Nanobody design against a Pbunavirus 3'-phosphatase, 5'-polynucleotide kinase

The site on this Pbunavirus 3'-phosphatase, 5'-polynucleotide kinase posed a problem of mixed chemistry. Aromatic and aliphatic side chains lay among charged ones, so a binder had to cover greasy surface without burying polar groups unpaired. All structures and effects here came from a prediction model and may not reflect real binding.

The target sequence, possibly a single domain, was: MERKPKNGIIIFDLDGCVFDDSHRKSFALERQWDEYHSRLDKDTLNPHAVGRIRNAIDADLMIFFVTGRTDNHFFQTRAKLHRELGIAEHREYELIMRPYGNTEPAPQFKRAVALDILKKIVPRPPEHLWSQ

The starting nanobody, numbered sequentially rather than by an antibody scheme, was: QVQLVETGGGLVQPGGSLRLSCTASGFTAGDYRTTWYRQAPGKQRELVAVIGSNRDGTNYTDSVRGRFTISRDNTKNMVYLQMNSLKPEDTAVYYCNVQGGFSWGQGTQVTVSS

Folding the sequences together gives this model.
Amino acid sequence: MERKPKNGIIIFDLDGCVFDDSHRKSFALERQWDEYHSRLDKDTLNPHAVGRIRNAIDADLMIFFVTGRTDNHFFQTRAKLHRELGIAEHREYELIMRPYGNTEPAPQFKRAVALDILKKIVPRPPEHLWSQ
Amino acid sequence: QVQLVETGGGLVQPGGSLRLSCTASGFTAGDYRTTWYRQAPGKQRELVAVIGSNRDGTNYTDSVRGRFTISRDNTKNMVYLQMNSLKPEDTAVYYCNVQGGFSWGQGTQVTVSS
Repeated sequence: MERKPKNGIIIFDLDGCVFDDSHRKSFALERQWDEYHSRLDKDTLNPHAVGRIRNAIDADLMIFFVTGRTDNHFFQTRAKLHRELGIAEHREYELIMRPYGNTEPAPQFKRAVALDILKKIVPRPPEHLWSQ
Repeated sequence: QVQLVETGGGLVQPGGSLRLSCTASGFTAGDYRTTWYRQAPGKQRELVAVIGSNRDGTNYTDSVRGRFTISRDNTKNMVYLQMNSLKPEDTAVYYCNVQGGFSWGQGTQVTVSS
């Protein structure tokens, strides 16, 4: 897989951060998961997060969206990012979703993914610096 | 090194079938959501099908639903796109990619013509 250099990374959470899910949060608190998930398209964008995403694009940063959404919601999630922000996976961002059936608490899943991203793509020092 | 290589394209008559393969090396493909895309001449790359990581979680764009089937073989580290009832509008270069992948392979050409 061919890879272009980037000027760094930035990681965003989706639900409750990039997307305001307050209108559907009560369904999750009452364990009404079908209602919760049927309303994903009605989330609004958080203006502060939009500004940060635009700045990251302008800075040519590698953008990761990390979400507790399971990957059976990929089409819906992808469509919303494209429609609302004009961005595409494997172009401006990489989308990391929870595997279907994963039962980790969402904060633990997201933390583990964030650590893995940092471990794998933190730039190595140039070899010429090592030889001094 | 991490690689995805698309194979299995070719020239086929309308109504025919092809099976595309996405061969992964340097990582375990079953750990990642894998997506097929296609790009016809003069058009933007479009989503075709997706398979979720290690669980059956398939979905398709409307124009191929019922004709195309995405599947995986974890013993071979491969993802497949079975394409049946092919139409001229399916003519495109087909690419696979994975969750967290941000480079594109060469793709494989599918041409549907009488």

Each round added mutations to the baseline, the best design up to then, beginning with this nanobody.

In round 1, the S53R+N97Y+G100D variant was probably a far weaker binder than the baseline. The model could not place it reliably. Binder Ser53, in CDR2, had hydrogen-bonded to target Asp71 through both backbone and side chain, and arginine, despite its complementary charge, may have been too long for that arrangement. The two CDR3 mutations also altered residues beside target His90.

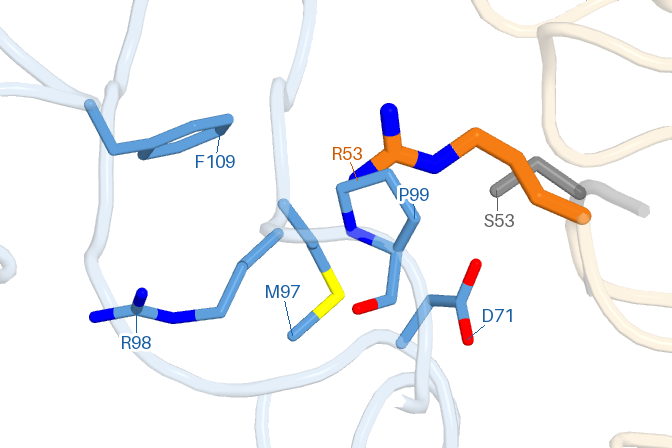
S53R on the earlier pose near target Asp71 and Pro99, with the old side chain gray, the new one orange and target residues blue. In every panel, a dashed line is a polar contact in that particular model; the text counts only contacts that most of the models share.

When introduced in round 2, N59F+Q99L+F102S severely impaired predicted binding and left no dependable structure. Binder Asn59 had rested against target Phe75. In CDR3, Gln99 had lain on target Ile96 and hydrogen-bonded to the backbone of Met97, which a leucine side chain cannot do. Serine also removed the ring that binder Phe102 had set against target Arg3, Met62 and Glu94.

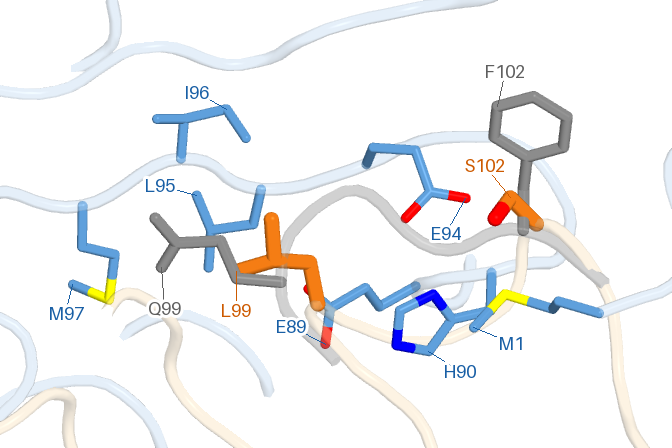
F102S and Q99L on the earlier pose, near target Glu94, Ile96 and Met97.

Round 3 tested S53N+G101A+F102W: a much worse binder by prediction, with an uncertain placement. Asparagine could still form hydrogen bonds, but perhaps not at the distance from target Asp71 that suited serine. In CDR3, alanine restricted a backbone that had bonded to target His90, and tryptophan needed more room than phenylalanine.

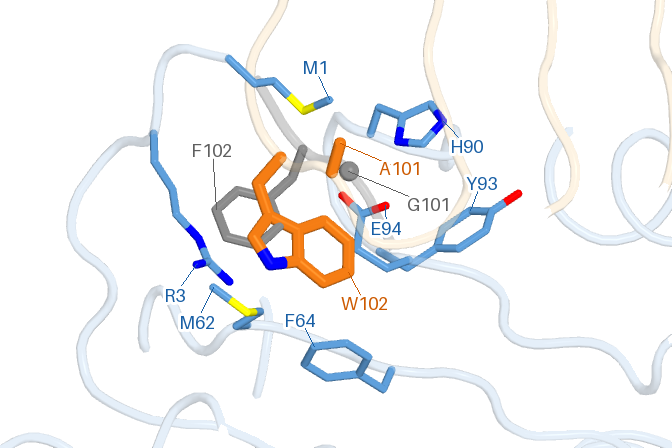
F102W and G101A on the earlier pose, near target Arg3, Met62, His90 and Glu94.

For R33D+V50A+G52I+G101D, in round 4, binding probably deteriorated sharply, and no credible complex emerged. Binder Arg33, in CDR1, had lain against target Phe74, formed a salt bridge with Glu89 and hydrogen-bonded to the Leu95 backbone. Aspartate would be expected to repel that glutamate. V50A also trimmed the hydrophobic cover over target Phe74 and Phe75, while two flexible glycines gained side chains.

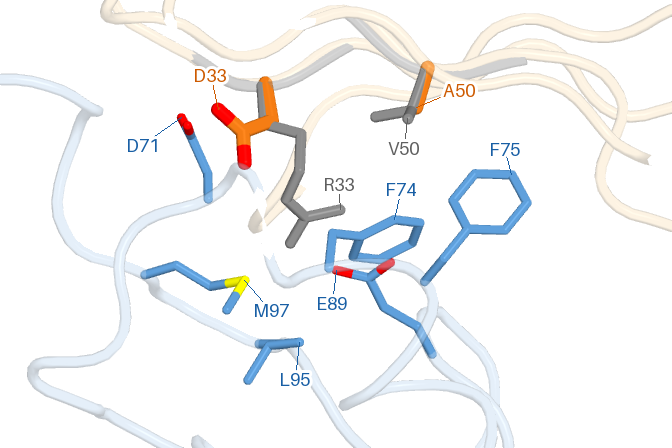
R33D and V50A on the earlier pose, near target Phe74, Phe75 and Glu89.

Versus the baseline, round 5's R33G+S53R+V98I was probably much weaker. Its position on the target was unresolved. Glycine offered nothing in place of the arginine's salt bridge to target Glu89, and the serine facing Asp71 was gone too. Binder Val98 had only grazed target His90, so the polar losses seemed the likelier cause.

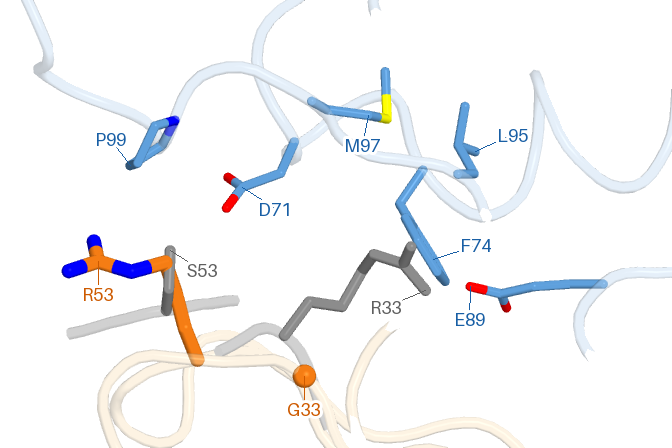
R33G and S53R, with target Asp71, Phe74, Glu89 and Leu95.

In round 6, R55I+V98N+Q99Y+G100V greatly impaired modelled binding, again without a trustworthy structure. Binder Arg55, in CDR2, had leaned on target Tyr100. The other mutations rewrote three consecutive CDR3 residues along the target's Leu95–Met97 strand, and a rigid tyrosine may have been unable to reproduce glutamine's hydrogen bond there.

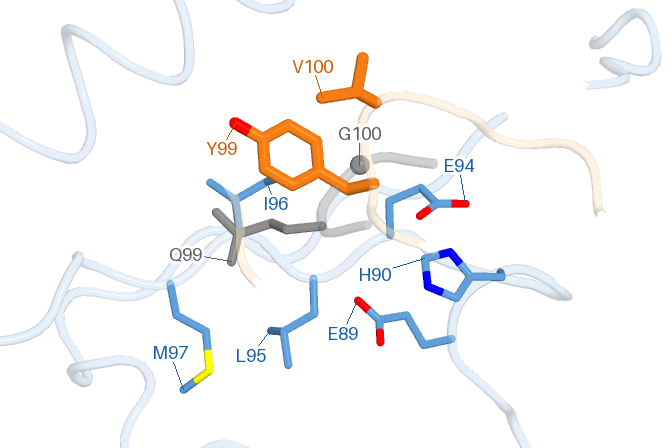
Q99Y and G100V on the earlier pose, near target Leu95, Ile96 and Met97.

Round 7 brought T35S+G100L: a far worse predicted binder that the model could not dock with any certainty. Binder Thr35, in CDR1, had just reached target Phe74, and Gly100 had skimmed His90 and Glu94 through Ile96. One mutation removed a methyl group and the other added hydrophobic bulk, but such light contacts did not explain so large a loss.

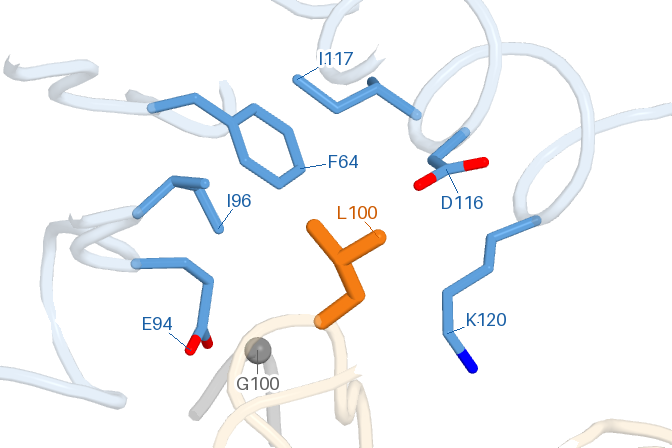
G100L, with target Phe64, Ile96, Ile117 and Lys120.

With Y32V+F102H+S103M in round 8, binding probably fell steeply, and the complex was poorly defined. Binder Tyr32 and Ser103 had made only glancing contact with target Lys120 and Arg3, respectively. The main contact at stake belonged to binder Phe102, where the more polar histidine may have been a poorer partner for target Met62.

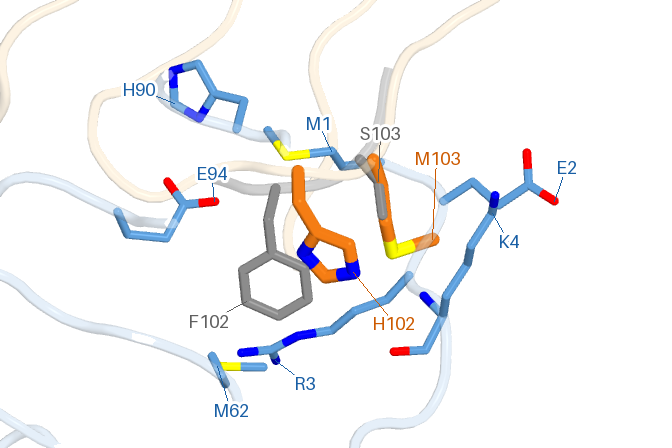
F102H and S103M on the earlier pose, near target Arg3, Met62 and Glu94.

In round 9, G52E+F102T was probably about as good a binder as the baseline, which was kept. The nanobody, however, sat differently on the target. Binder Gly52 had brushed target Asp71, whereas Glu52 found no lasting partner, and Thr102 left the phenylalanine's patch to graze target Asn72. The tie therefore said little about whether either mutation suited the original arrangement.

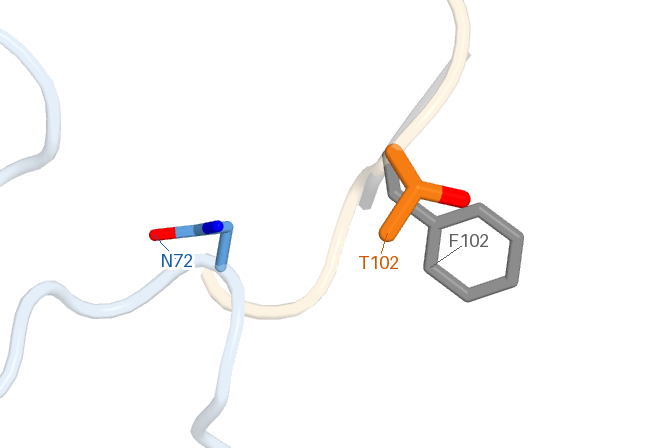
F102T near target Asn72, with the old binder laid onto the new pose.

Introducing S53H+Q99V+G100H in round 10 badly impaired predicted binding and gave no reliable placement. Histidine put a ring where the small serine had met target Asp71, and valine could not donate glutamine's hydrogen bond to the backbone of target Met97. Either change might have loosened the interface, as might the second histidine in CDR3.

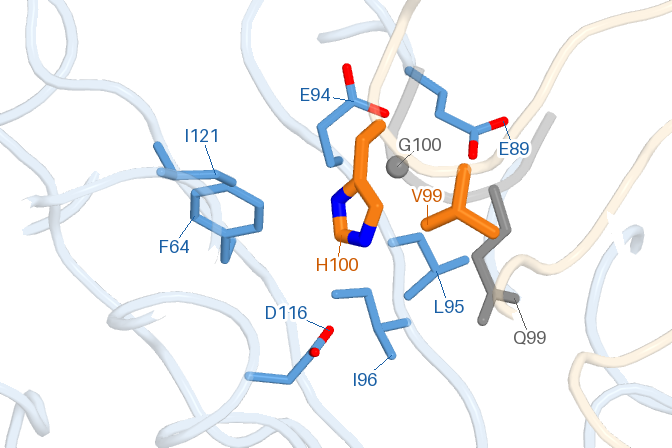
Q99V and G100H, with target Glu94, Leu95 and Ile96.

Round 11 tried D31S+G52A+G57T: a better predicted binder, which became the baseline. In CDR2, Ala52 fitted against target Asp71 and Asn72, and Thr57 also met Asn72, where the glycines had offered little or nothing. Ser31, in CDR1, just reached target Pro99, whereas the aspartate had made no stable contact. Small side chains plausibly filled gaps along the target loop, though no mutation was tested alone.

The nanobody also shifted. Its Ser53 gained contact with target Pro99 and a hydrogen bond to the Tyr100 backbone, Gln99 drew against Met97, and Phe102 now lay on Phe64 and Lys120. Binder Asn97 and Gly101 loosened from target His90, as did framework Leu47 from Phe74.

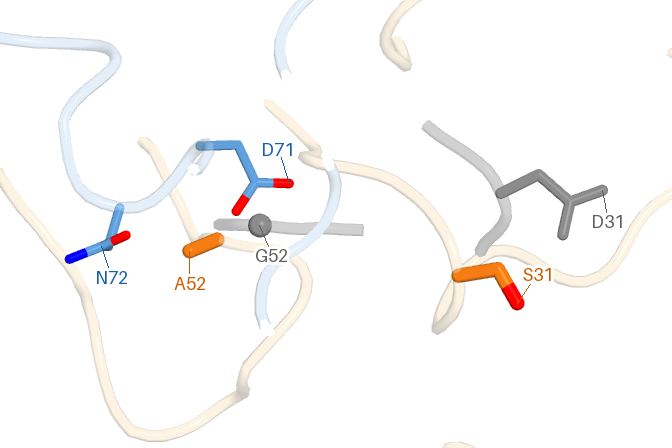
G52A and D31S, with target Asp71 and Asn72.

For round 12's A52H+N97Y+Q99I, binding probably deteriorated greatly against the new baseline, and no convincing complex formed in the model. Histidine may have been too bulky for the alanine's place against target Asp71 and Asn72. Isoleucine gave up the side-chain hydrogen bond to the target's Met97 backbone, and tyrosine enlarged a residue only lightly touching His90.

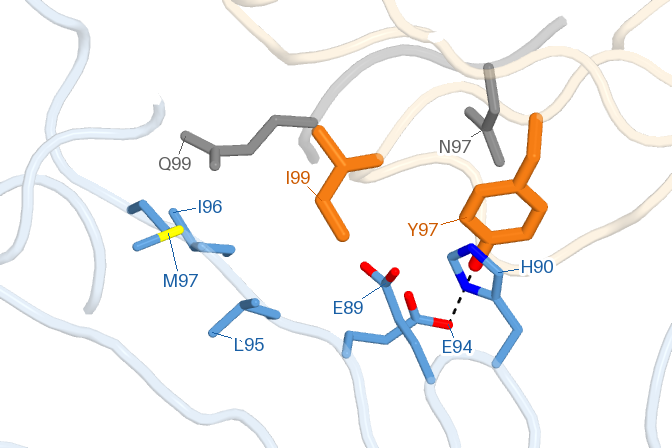
Q99I and N97Y, with target His90, Ile96 and Met97.

Compared with the baseline, S53D+F102L in round 13 was probably a far weaker binder. In a shifted pose, binder Asp53 kept contact with target Pro99 but lost the hydrogen bonds to Asp71 and Tyr100, as might be expected of one carboxylate placed beside another. Leu102 still reached target Phe64 but no longer Lys120. Renewed contact between binder Leu47 and target Phe74 did not compensate.

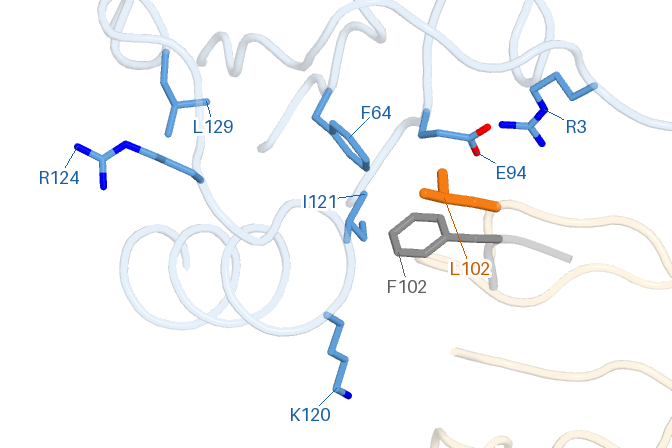
F102L, with target Phe64, Lys120 and Ile121.

When added in round 14, S53D+T57L+G100L+S103A strongly impaired predicted binding, leaving the placement in doubt. Aspartate again faced the like charge of target Asp71, a plausible cause. Leucines also replaced the threonine against target Asn72 and the glycine whose backbone now bonded to target Lys120, so the blame could not be apportioned.

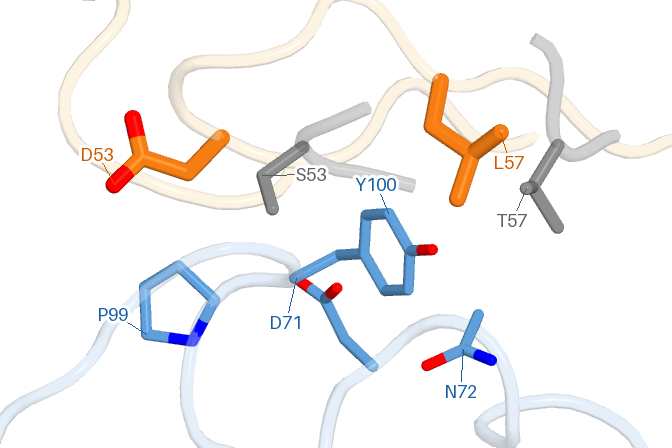
S53D and T57L, with target Asp71, Asn72, Pro99 and Tyr100.

Round 15 tested S53G+S103A: a worse binder by prediction. Binder Gly53 made backbone hydrogen bonds with target Asp71 and Tyr100, but lacked the hydroxyl bond to Asp71 and the contact with Pro99. Neighbouring Ala52 and Asn54 slipped off target Asn72 and Tyr100, although binder Leu47 and Phe102 gained contact with Phe74 and Ile121. Binder residue 103 had no persistent partner in either form, so the missing Ser53 side chain was the likelier cause.

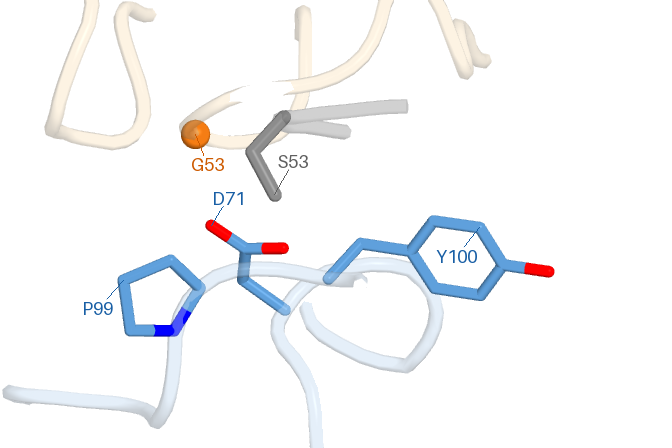
S53G, with target Asp71, Pro99 and Tyr100.

For G100L+G101V, in round 16, binding probably improved, and both mutations were carried forward. Binder Leu100 kept the backbone hydrogen bond to target Lys120 and added hydrophobic contact with Ile96, while Phe102 reached Ile121. Val101, like the glycine before it, stayed clear of the target, though it may have stiffened CDR3. G100L had fared badly in rounds 7 and 14, so its value apparently depended on the pose or the accompanying mutations.

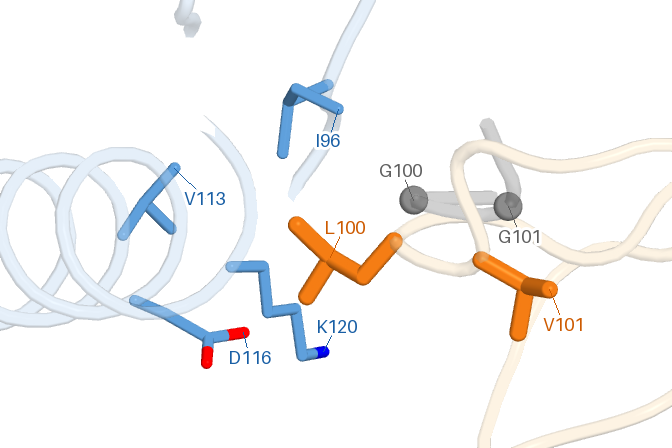
G100L and G101V, with target Ile96 and Lys120.

Versus that baseline, round 17's A29I+Y32S+N54D+S103R was probably the stronger binder and replaced it. Binder Ser103 had touched target Glu2, whereas the longer arginine lay against His128. Asp54 retained the contact with target Tyr100, Ser32 grazed Asp71 as the tyrosine had, and Ile29 remained off the interface. Binder Arg33 gained a backbone hydrogen bond to target Asp71, while Gln99 and Phe102 lost packing against Met97 and Ile96, respectively. The new contacts may have outweighed those losses, but no single mutation could be credited.

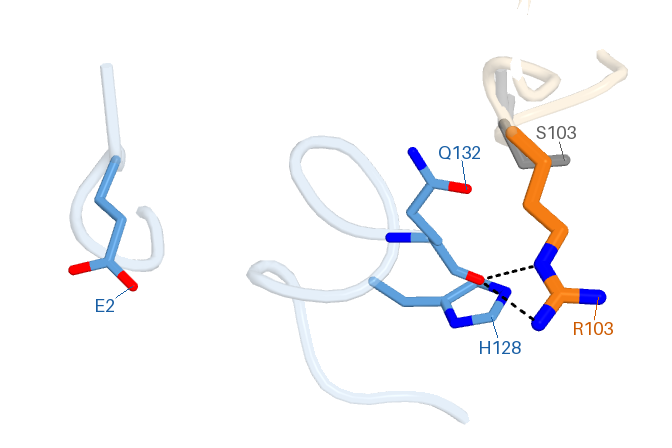
S103R, with target Glu2, His128 and Gln132.

In round 18, S53F+T57Q heavily impaired predicted binding. Both new side chains reached target Tyr100, and they kept the contacts with Pro99 and Asn72, respectively. However, the hydrogen bonds from binder residue 53 vanished, along with Arg33's bond to target Asp71 and Ala52's contact with Asn72. Added surface contact apparently could not replace that polar network.

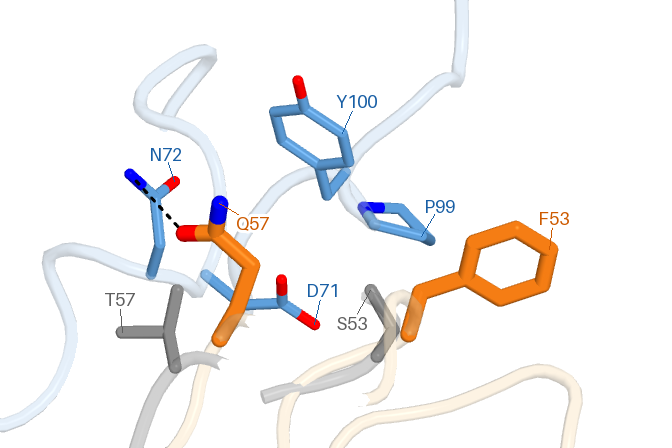
S53F and T57Q, with target Asp71, Asn72, Pro99 and Tyr100.

The best design was the round 17 variant, A29I+D31S+Y32S+G52A+N54D+G57T+G100L+G101V+S103R. It had a confidently modelled interface and was predicted to bind far better than the starting nanobody.

Its sequence was: QVQLVETGGGLVQPGGSLRLSCTASGFTIGSSRTTWYRQAPGKQRELVAVIASDRDTTNYTDSVRGRFTISRDNTKNMVYLQMNSLKPEDTAVYYCNVQLVFRWGQGTQVTVSS

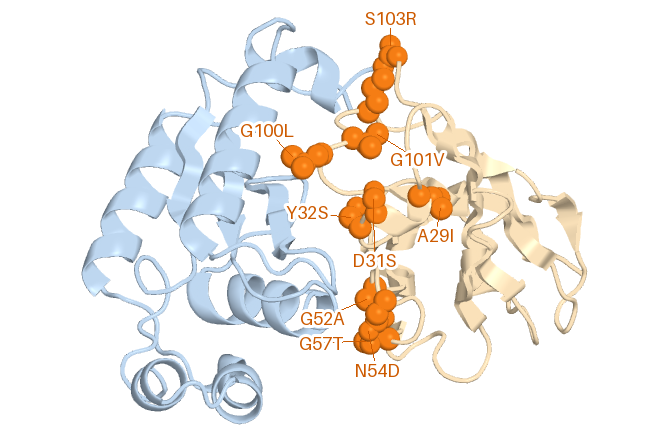
The final complex, with the target pale blue, the binder pale orange and side chains differing from the start as orange spheres.

The predictions favored a binder that satisfied target Asp71 and its surroundings with small residues: serine at 53 to hydrogen-bond with Asp71 and the Tyr100 backbone, and alanine at 52 and threonine at 57 against Asn72. They also favored keeping Arg33 to pair with target Glu89 and Gln99 to bond with the Met97 backbone. Every variant replacing binder Ser53, Arg33 or Gln99 was predicted to bind worse, although each carried other mutations.

Around these polar anchors, the preferred design covered target Phe74 and Phe75 with Leu47 and Val50, assisted by Thr35 and Asn59, and flanked His90 with the aromatic framework residues Tyr37 and Trp104. Its CDR3 supplied a leucine at 100 for target Ile96, a phenylalanine at 102 for Phe64, Lys120, Ile121 and Leu129, and an arginine at 103 for His128. The predictions argued against bulk or negative charge at binder position 53, against removing the positive charge at 33, and against trading buried hydrogen bonds for hydrophobic contact.